Substitutions in an antibody Fv directed at a winged helix-turn-helix protein

The target was a winged helix-turn-helix domain-containing protein from Actinoallomurus, possibly a single domain of the full protein.

Target sequence: MSTRRKSYQEVAEVIRDRIARGEWQPRSQLPSQAKMAKEFGVSGSTVSDAIADLRQRGYVWTLPHKGSYARPAEDWREESS

Starting design: VH: QVQLQESGPGLVKPSETLSLTCTVSGFSVSSATLHWVRQAPGKGLEWLGVIDRLGITSYNTPFTSRLTISVDTSKNQFSLKLSSVTAADTAVYYCARMRGMSLDHWGQGTLVTVSS VL: EIVLTQSPDFQSVTPKEKVTITCRASQSIGDLLHWYQQKPDQSPKLLIKHATTLVSGIPSRFSGSGSGTDFTLTINSLEAEDAATYYCQQLLNAPFTFGQGTKLEIK

Predicted starting complex, target first:
Amino acid sequence: MSTRRKSYQEVAEVIRDRIARGEWQPRSQLPSQAKMAKEFGVSGSTVSDAIADLRQRGYVWTLPHKGSYARPAEDWREESS
Amino acid sequence: QVQLQESGPGLVKPSETLSLTCTVSGFSVSSATLHWVRQAPGKGLEWLGVIDRLGITSYNTPFTSRLTISVDTSKNQFSLKLSSVTAADTAVYYCARMRGMSLDHWGQGTLVTVSS
Amino acid sequence: EIVLTQSPDFQSVTPKEKVTITCRASQSIGDLLHWYQQKPDQSPKLLIKHATTLVSGIPSRFSGSGSGTDFTLTINSLEAEDAATYYCQQLLNAPFTFGQGTKLEIK
């Protein structure tokens, strides 16, 4: 039985839910994209697309040489409406 | 009512450190993301940097070695320090709150002149 | 770094005319493009967020369009009070750059 590959949208919603529940620690640095690709069983490009989607929606920001971080709820686009 | 107000010395000598505070009301610095932006006389807006509620910062490339942005939750204030200033750092300095991925409230700005 | 190039740098316009200001990004920024108005001796004011969303309290004569790399701010019937400098800003990736500005003045 083959396992259906997760889309970047599905991965993004999992990450979004984790951010919204506060599952990551106070400085809210996300695991590396390589670590998340291994965890979700997806390609690195799928994780990259998921992070790009979350960045557009205000859930994360990515800093050069520092990685990706969760943003406070006040910055989430879906929370501002 | 959301308000931001920049303050600091209006005159700074070359090679010294420019120090500003942004005092906010109507929201807590512990739940906010704040940007610093400046505008040299007669020129456009220049983004300097940002700090989030957890103290995570990002600075514009020309300023990475000279700029420090910080937060003081007990005073409900943000701070900016820019070291080794020159006349090119003369500008009006603004703080602005980010909400919903946009800068929705800005301070009135404070002019800092770098001169001997 | 994402460069935003506005056009024109300056425009002298007649009241009640339609005004169009463009902003072009050096790479795609989706819709994370904002427009600000700055009147002389004032701080910038947010007009349009996320390329197309009019901010509450801003007159309906203002509108924004575009996505990706090409964005437009439109004033459909210019009022004298709209004389100002207009800036675009992207908030996709740091550094969160501004366009160089477009100054509008009334003939």

The site on the target combined strand residues (including Trp61, Lys66 and Tyr69), helical residues (Arg55, Gln56, Glu74 and Asp75) and loop residues (including Pro26, Arg27, Gly58, Arg71, Pro72 and Arg77). Below, antibody residues carry the label VH or VL and are numbered sequentially along each chain; unlabelled residues belong to the target. All structures and effects described here were predicted, and none rests on a binding measurement.

1. VH Arg53Asn/Met98Glu/Arg99Tyr reduced predicted binding relative to the starting design. VH Arg53 had rested against Pro72, while VH Met98 and VH Arg99 had grazed Asp75. The variant could not be placed reliably on the target, but losing two arginines and adding a glutamate plausibly suited the acidic Glu74 and Asp75 poorly.

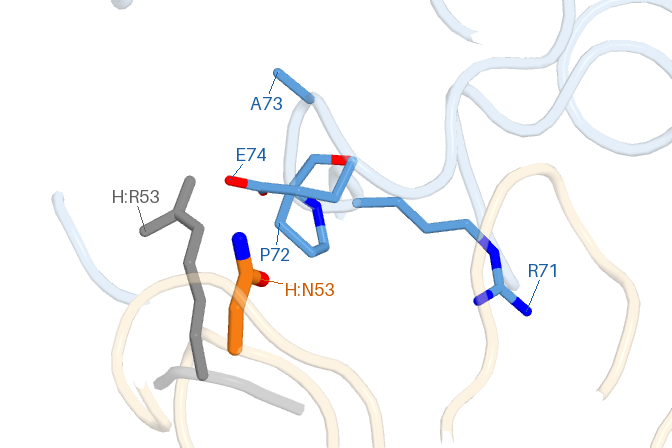
VH Arg53Asn laid onto the earlier pose near Pro72 and Glu74, with the old side chain gray, the new one orange and target residues blue. Here and below, any dashes link polar atoms that lie close in one sampled model; the description keeps to bonds found in a majority of the models.

2. With VH Leu54Glu and VL Leu32Lys/Thr52Ser, computed binding went down. VH Leu54 had lain against Pro26 and Arg27, and VL Leu32 against Gln56, whereas VL Thr52 had made no lasting contact. No dependable complex emerged. Charged groups are costly to remove from water, which may have counted against both leucine replacements.

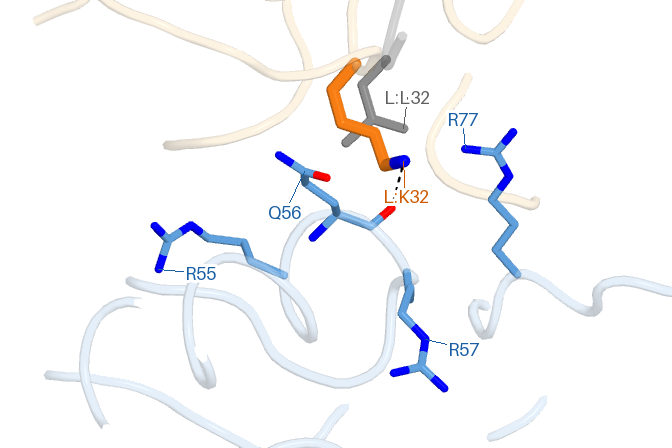
VL Leu32Lys with the target's Arg55, Gln56 and Arg77.

3. VH Val50Asp/Asp52Ile with VL Leu92Arg was predicted to be harmful. Both original VH residues had lain against Trp61, and VL Leu92 had brushed Arg55 and Gln56. The new arrangement was uncertain, although a carboxylate crowded against the tryptophan, or an arginine beside Arg55, could have been unfavorable.

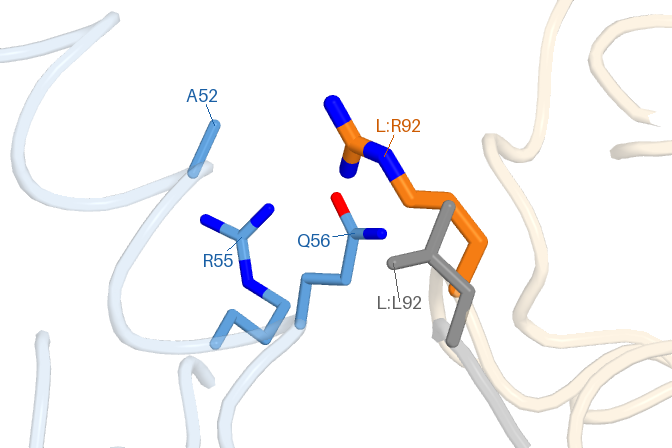
VL Leu92Arg with the target's Ala52, Arg55 and Gln56.

4. The predicted effect of VH Leu54Glu with VL Leu32Ile/Asn93Ser was negative. These substitutions replaced the same leucines as variant 2, along with the residue that had hydrogen-bonded to Arg55, and left the binding mode unresolved. VH Glu54 was common to both variants but was never examined alone, so its share of the loss remained unknown.

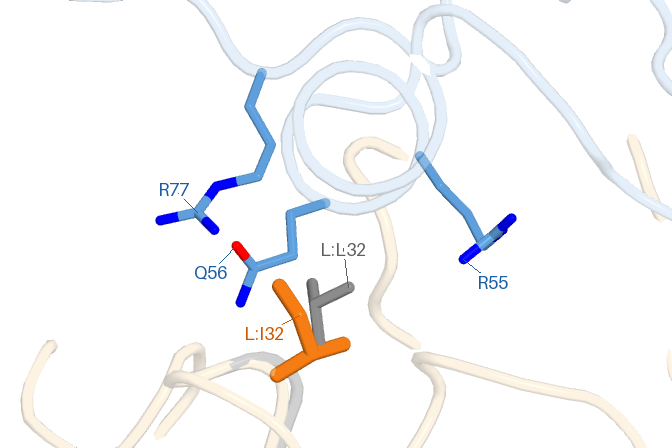
VL Leu32Ile with the target's Arg55, Gln56 and Arg77.

5. VH Arg53Trp lowered computed binding, and the starting design remained the best design so far. The arginine had leaned on Pro72, whereas the variant had no trustworthy placement. A rigid indole may have fitted these surroundings less readily than a flexible, charged chain.

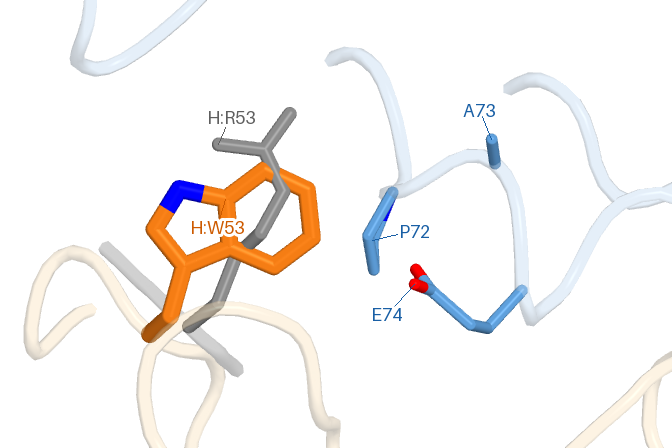
VH Arg53Trp laid onto the earlier pose near Pro72, Ala73 and Glu74.

6. VL Asn93Ile/Phe96Tyr improved predicted binding and was carried forward. VL Phe96 had only skimmed Trp61, but the tyrosine, with its added hydroxyl, formed a hydrogen bond to Arg71. VL Ile93 gave up the hydrogen bond to Arg55 and kept only a glancing contact. Elsewhere, VH Met101 settled against Asp75 and VL Leu92 against Gln56, while VH Leu54 left Arg27 and VH Thr57 lost a backbone hydrogen bond to Lys66. The bond to Arg71 was a plausible source of the gain, though the substitutions were not tested separately.

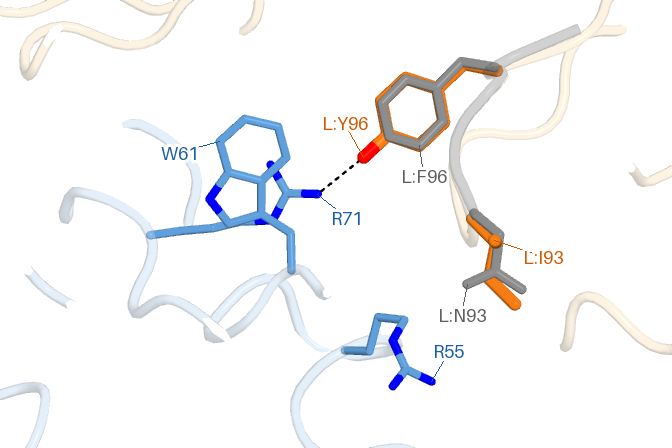
VL Asn93Ile/Phe96Tyr with the target's Arg55, Trp61 and Arg71.

7. VH Arg53Tyr was predicted to be very harmful. In the best design so far, the arginine had both contacted Pro72 and formed a salt bridge with Glu74. The variant yielded no reliable complex. A neutral tyrosine could not supply that charge pairing, which probably contributed to the loss.

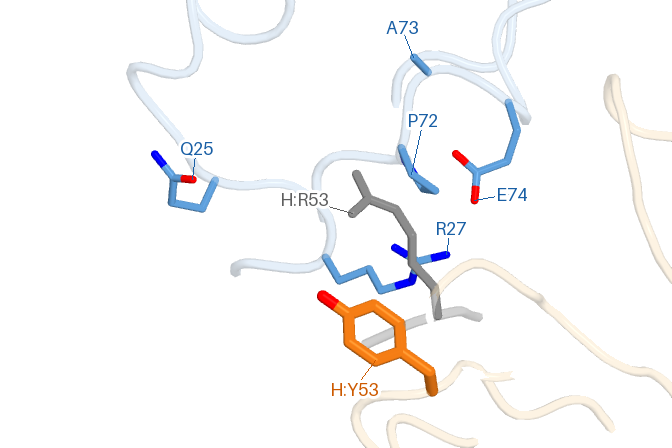
VH Arg53Tyr with the target's Arg27, Pro72 and Glu74.

8. After VH Gly100Ile, computed binding went down sharply. The glycine backbone had hydrogen-bonded to the backbone of Glu74, and no convincing placement was found once it was replaced. Such bonds require two main chains to approach closely, which a branched side chain could have prevented.

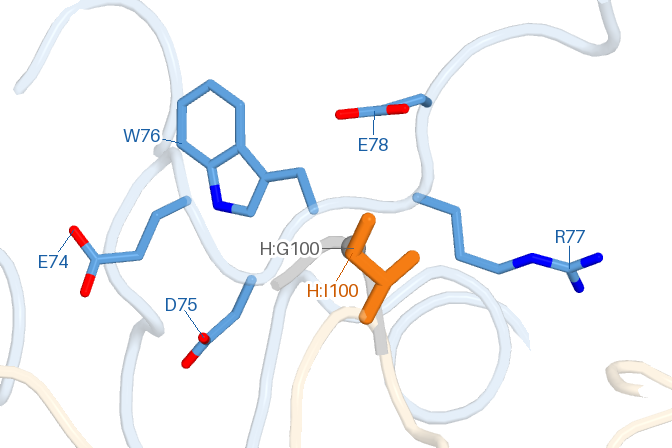
VH Gly100Ile with the target's Glu74, Asp75, Trp76 and Arg77.

9. VH Leu54Ser was predicted to be helpful and joined the VL substitutions in the best design so far. By this stage the leucine had made only marginal contact with Pro26 and Ser28. The serine lay against Arg27 and formed a backbone hydrogen bond with it, suggesting that a smaller residue let the two loops draw closer.

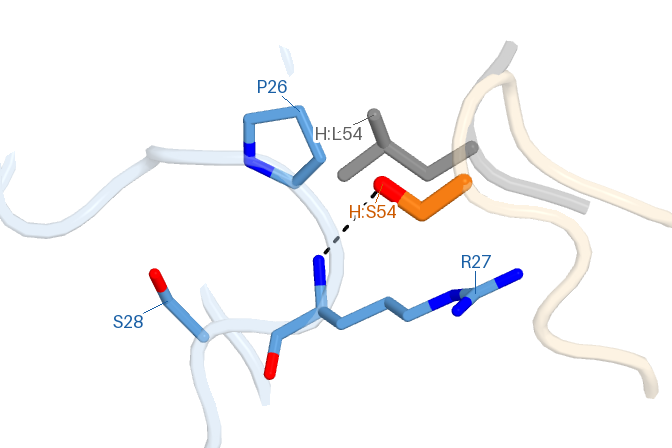
VH Leu54Ser with the target's Pro26, Arg27 and Ser28.

10. VH Arg53Tyr, now made beside VH Ser54, greatly reduced predicted binding. The arginine had still contacted Pro72, and the variant could not be positioned with confidence. Here the arginine had shown no salt bridge to Glu74, so breaking that bond could not be the whole explanation. Longer-range attraction to the acidic patch may also have mattered.

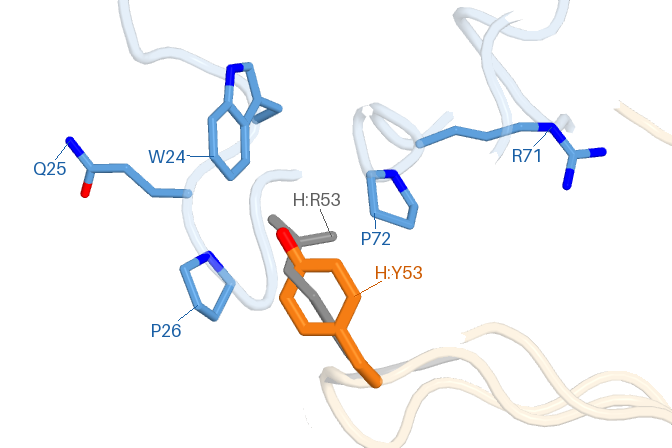
VH Arg53Tyr laid onto the earlier pose near Pro26, Arg71 and Pro72.

11. VH Arg53Tyr/Met98Leu with VL Ile29Val had a strongly negative predicted effect. VH Tyr53 rested on Arg27 instead of Pro72, and neighboring VH Ser54 lost its backbone hydrogen bond to Arg27. VH Leu98 preserved the contact with Asp75, and VL Val29 still only grazed Gln56. However, VH Met101 came away from Asp75 and VL Leu92 from Arg55, suggesting a disturbance that spread across the interface.

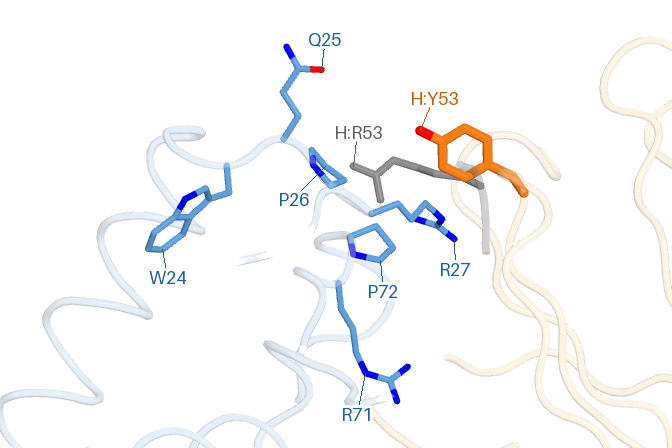
VH Arg53Tyr with the target's Pro26, Arg27 and Pro72.

12. Predicted binding was much reduced by VH Gly100Val. As in variant 8, the residue bonded to the Glu74 backbone was replaced and no credible complex resulted. Even the smaller valine was poorly tolerated, which implied that the position had little room or needed the backbone flexibility of glycine.

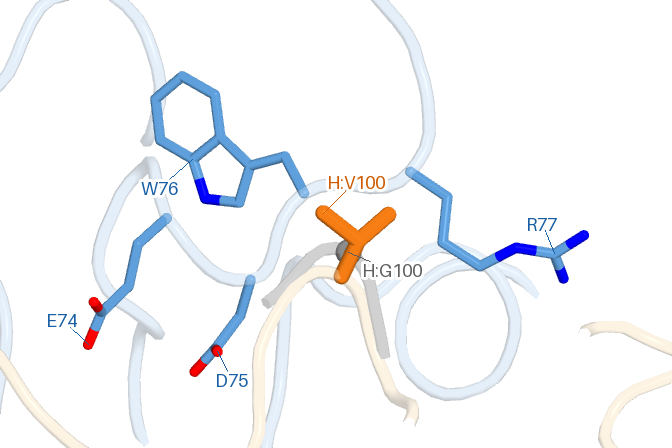
VH Gly100Val with the target's Glu74, Asp75, Trp76 and Arg77.

13. VH Val50Lys/Ser58Lys with VL Gly30Arg sent computed binding far down. VH Val50 had sat against Trp61, VH Ser58 had lightly touched Trp61 and Leu63, and VL Gly30 had brushed Gln56. The new contacts could not be established. Together with variant 3, the result suggested that VH position 50 accepted neither charge well, although other substitutions accompanied it both times.

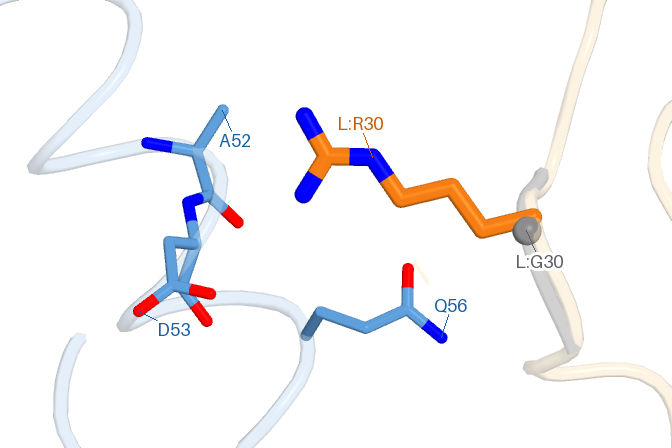
VL Gly30Arg laid onto the earlier pose near the target's Ala52, Asp53 and Gln56.

14. The predicted effect of VH Ser31Gln/Thr33Val with VL Gly30Ser was strongly negative. VH Ser31 had contacted Glu74, VH Thr33 had hydrogen-bonded to Asp75, and VL Gly30 had lain at the edge of Gln56. Valine resembles threonine in shape but lacks its hydroxyl, so a lost hydrogen bond was one reasonable explanation. The variant's geometry was too uncertain to confirm it.

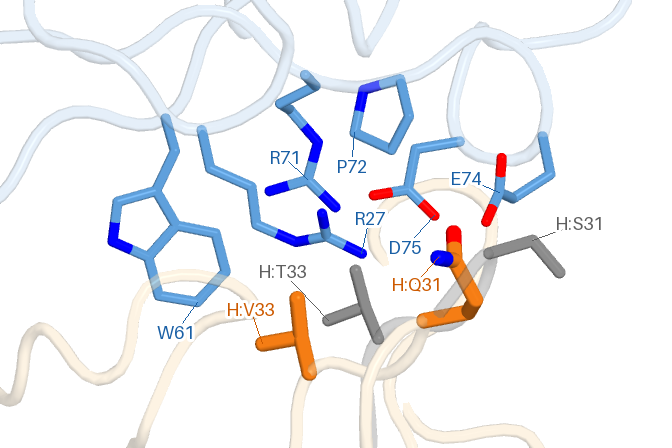
VH Ser31Gln/Thr33Val with the target's Arg71, Glu74 and Asp75.

15. VH Arg53Tyr/Met98Leu was predicted to be very harmful. VH Tyr53 kept the contact with Pro72 and spread onto Pro26 and Arg27, while VH Leu98 stayed against Asp75. Yet the hydrogen bonds from VH Ser54 to Arg27 and from VL Tyr96 to Arg71 disappeared, as did the contact of VH Met101 with Asp75. Broader packing at one position apparently did not repay those losses.

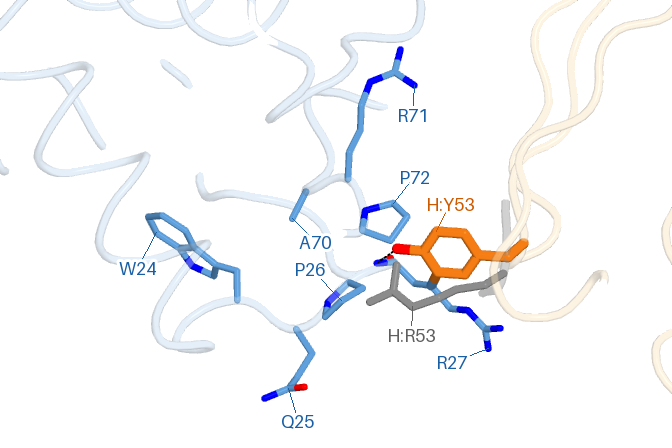
VH Arg53Tyr with the target's Pro26, Arg27, Arg71 and Pro72.

16. With VH Arg53Tyr/Asp104Ile and VL Ile29Val, computed binding went up, and all three substitutions were kept. VH Tyr53 lay against Pro72 as the arginine had, and VL Val29 turned a faint contact with Gln56 into a backbone hydrogen bond. VH position 104 had no stable target contact before or after. Elsewhere, VH Ser58 closed onto Trp61, and VH Arg97 gained a salt bridge with Glu74 as VH Arg99 withdrew from that residue. Removing VH Asp104 may have freed VH Arg97 from an internal pairing and offset the positive charge lost at VH position 53. That would fit the earlier tyrosine variants, which all retained the aspartate, but VH Asp104Ile was never tested alone.

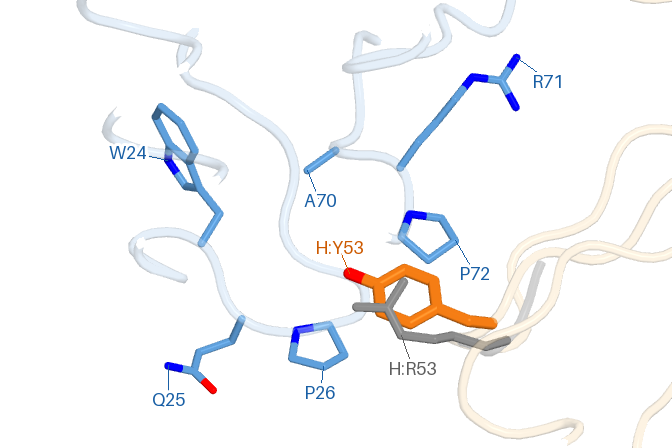
VH Arg53Tyr with the target's Pro26, Ala70, Arg71 and Pro72.

Variant 16 was the best design overall, carrying VH Arg53Tyr/Leu54Ser/Asp104Ile and VL Ile29Val/Asn93Ile/Phe96Tyr. Its predicted binding was greatly improved over the start, and its interface was modelled with moderate confidence.

Final design: VH: QVQLQESGPGLVKPSETLSLTCTVSGFSVSSATLHWVRQAPGKGLEWLGVIDYSGITSYNTPFTSRLTISVDTSKNQFSLKLSSVTAADTAVYYCARMRGMSLIHWGQGTLVTVSS VL: EIVLTQSPDFQSVTPKEKVTITCRASQSVGDLLHWYQQKPDQSPKLLIKHATTLVSGIPSRFSGSGSGTDFTLTINSLEAEDAATYYCQQLLIAPYTFGQGTKLEIK

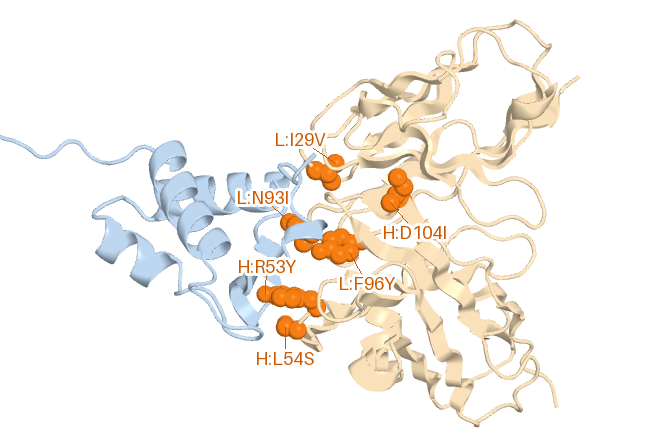
The whole final complex, with the target pale blue, the binder pale orange and side chains that differ from the start as orange spheres.

The predictions favored a binder that met Glu74 and Asp75 with a hydroxyl at VH Thr33, a glycine at VH position 100 and a nearby positive charge, finally supplied by VH Arg97. VH Met101 bonded to the Asp75 backbone while its flexible side chain lay among Gly58, Arg71 and Arg77. Trp61 was covered by VH Val50, VH Asp52, VH Ile56 and VH Ser58, and a small serine at VH position 54 suited the Arg27 loop. The favored light chain offered Arg71 a hydrogen bond from VL Tyr96, paired VL Asp31 with Arg77, and held Gln56 through backbone bonds and the nonpolar VL Leu32 and VL Leu92.

The predictions most clearly disfavored branched residues at VH position 100 and an aromatic residue introduced alone at VH position 53, where tyrosine was favored only alongside VH Asp104Ile and VL Ile29Val. On the weaker evidence of combined substitutions, they also argued against removing the hydroxyl at VH position 33 and against placing charges at VH positions 50 and 54 or VL positions 32 and 92.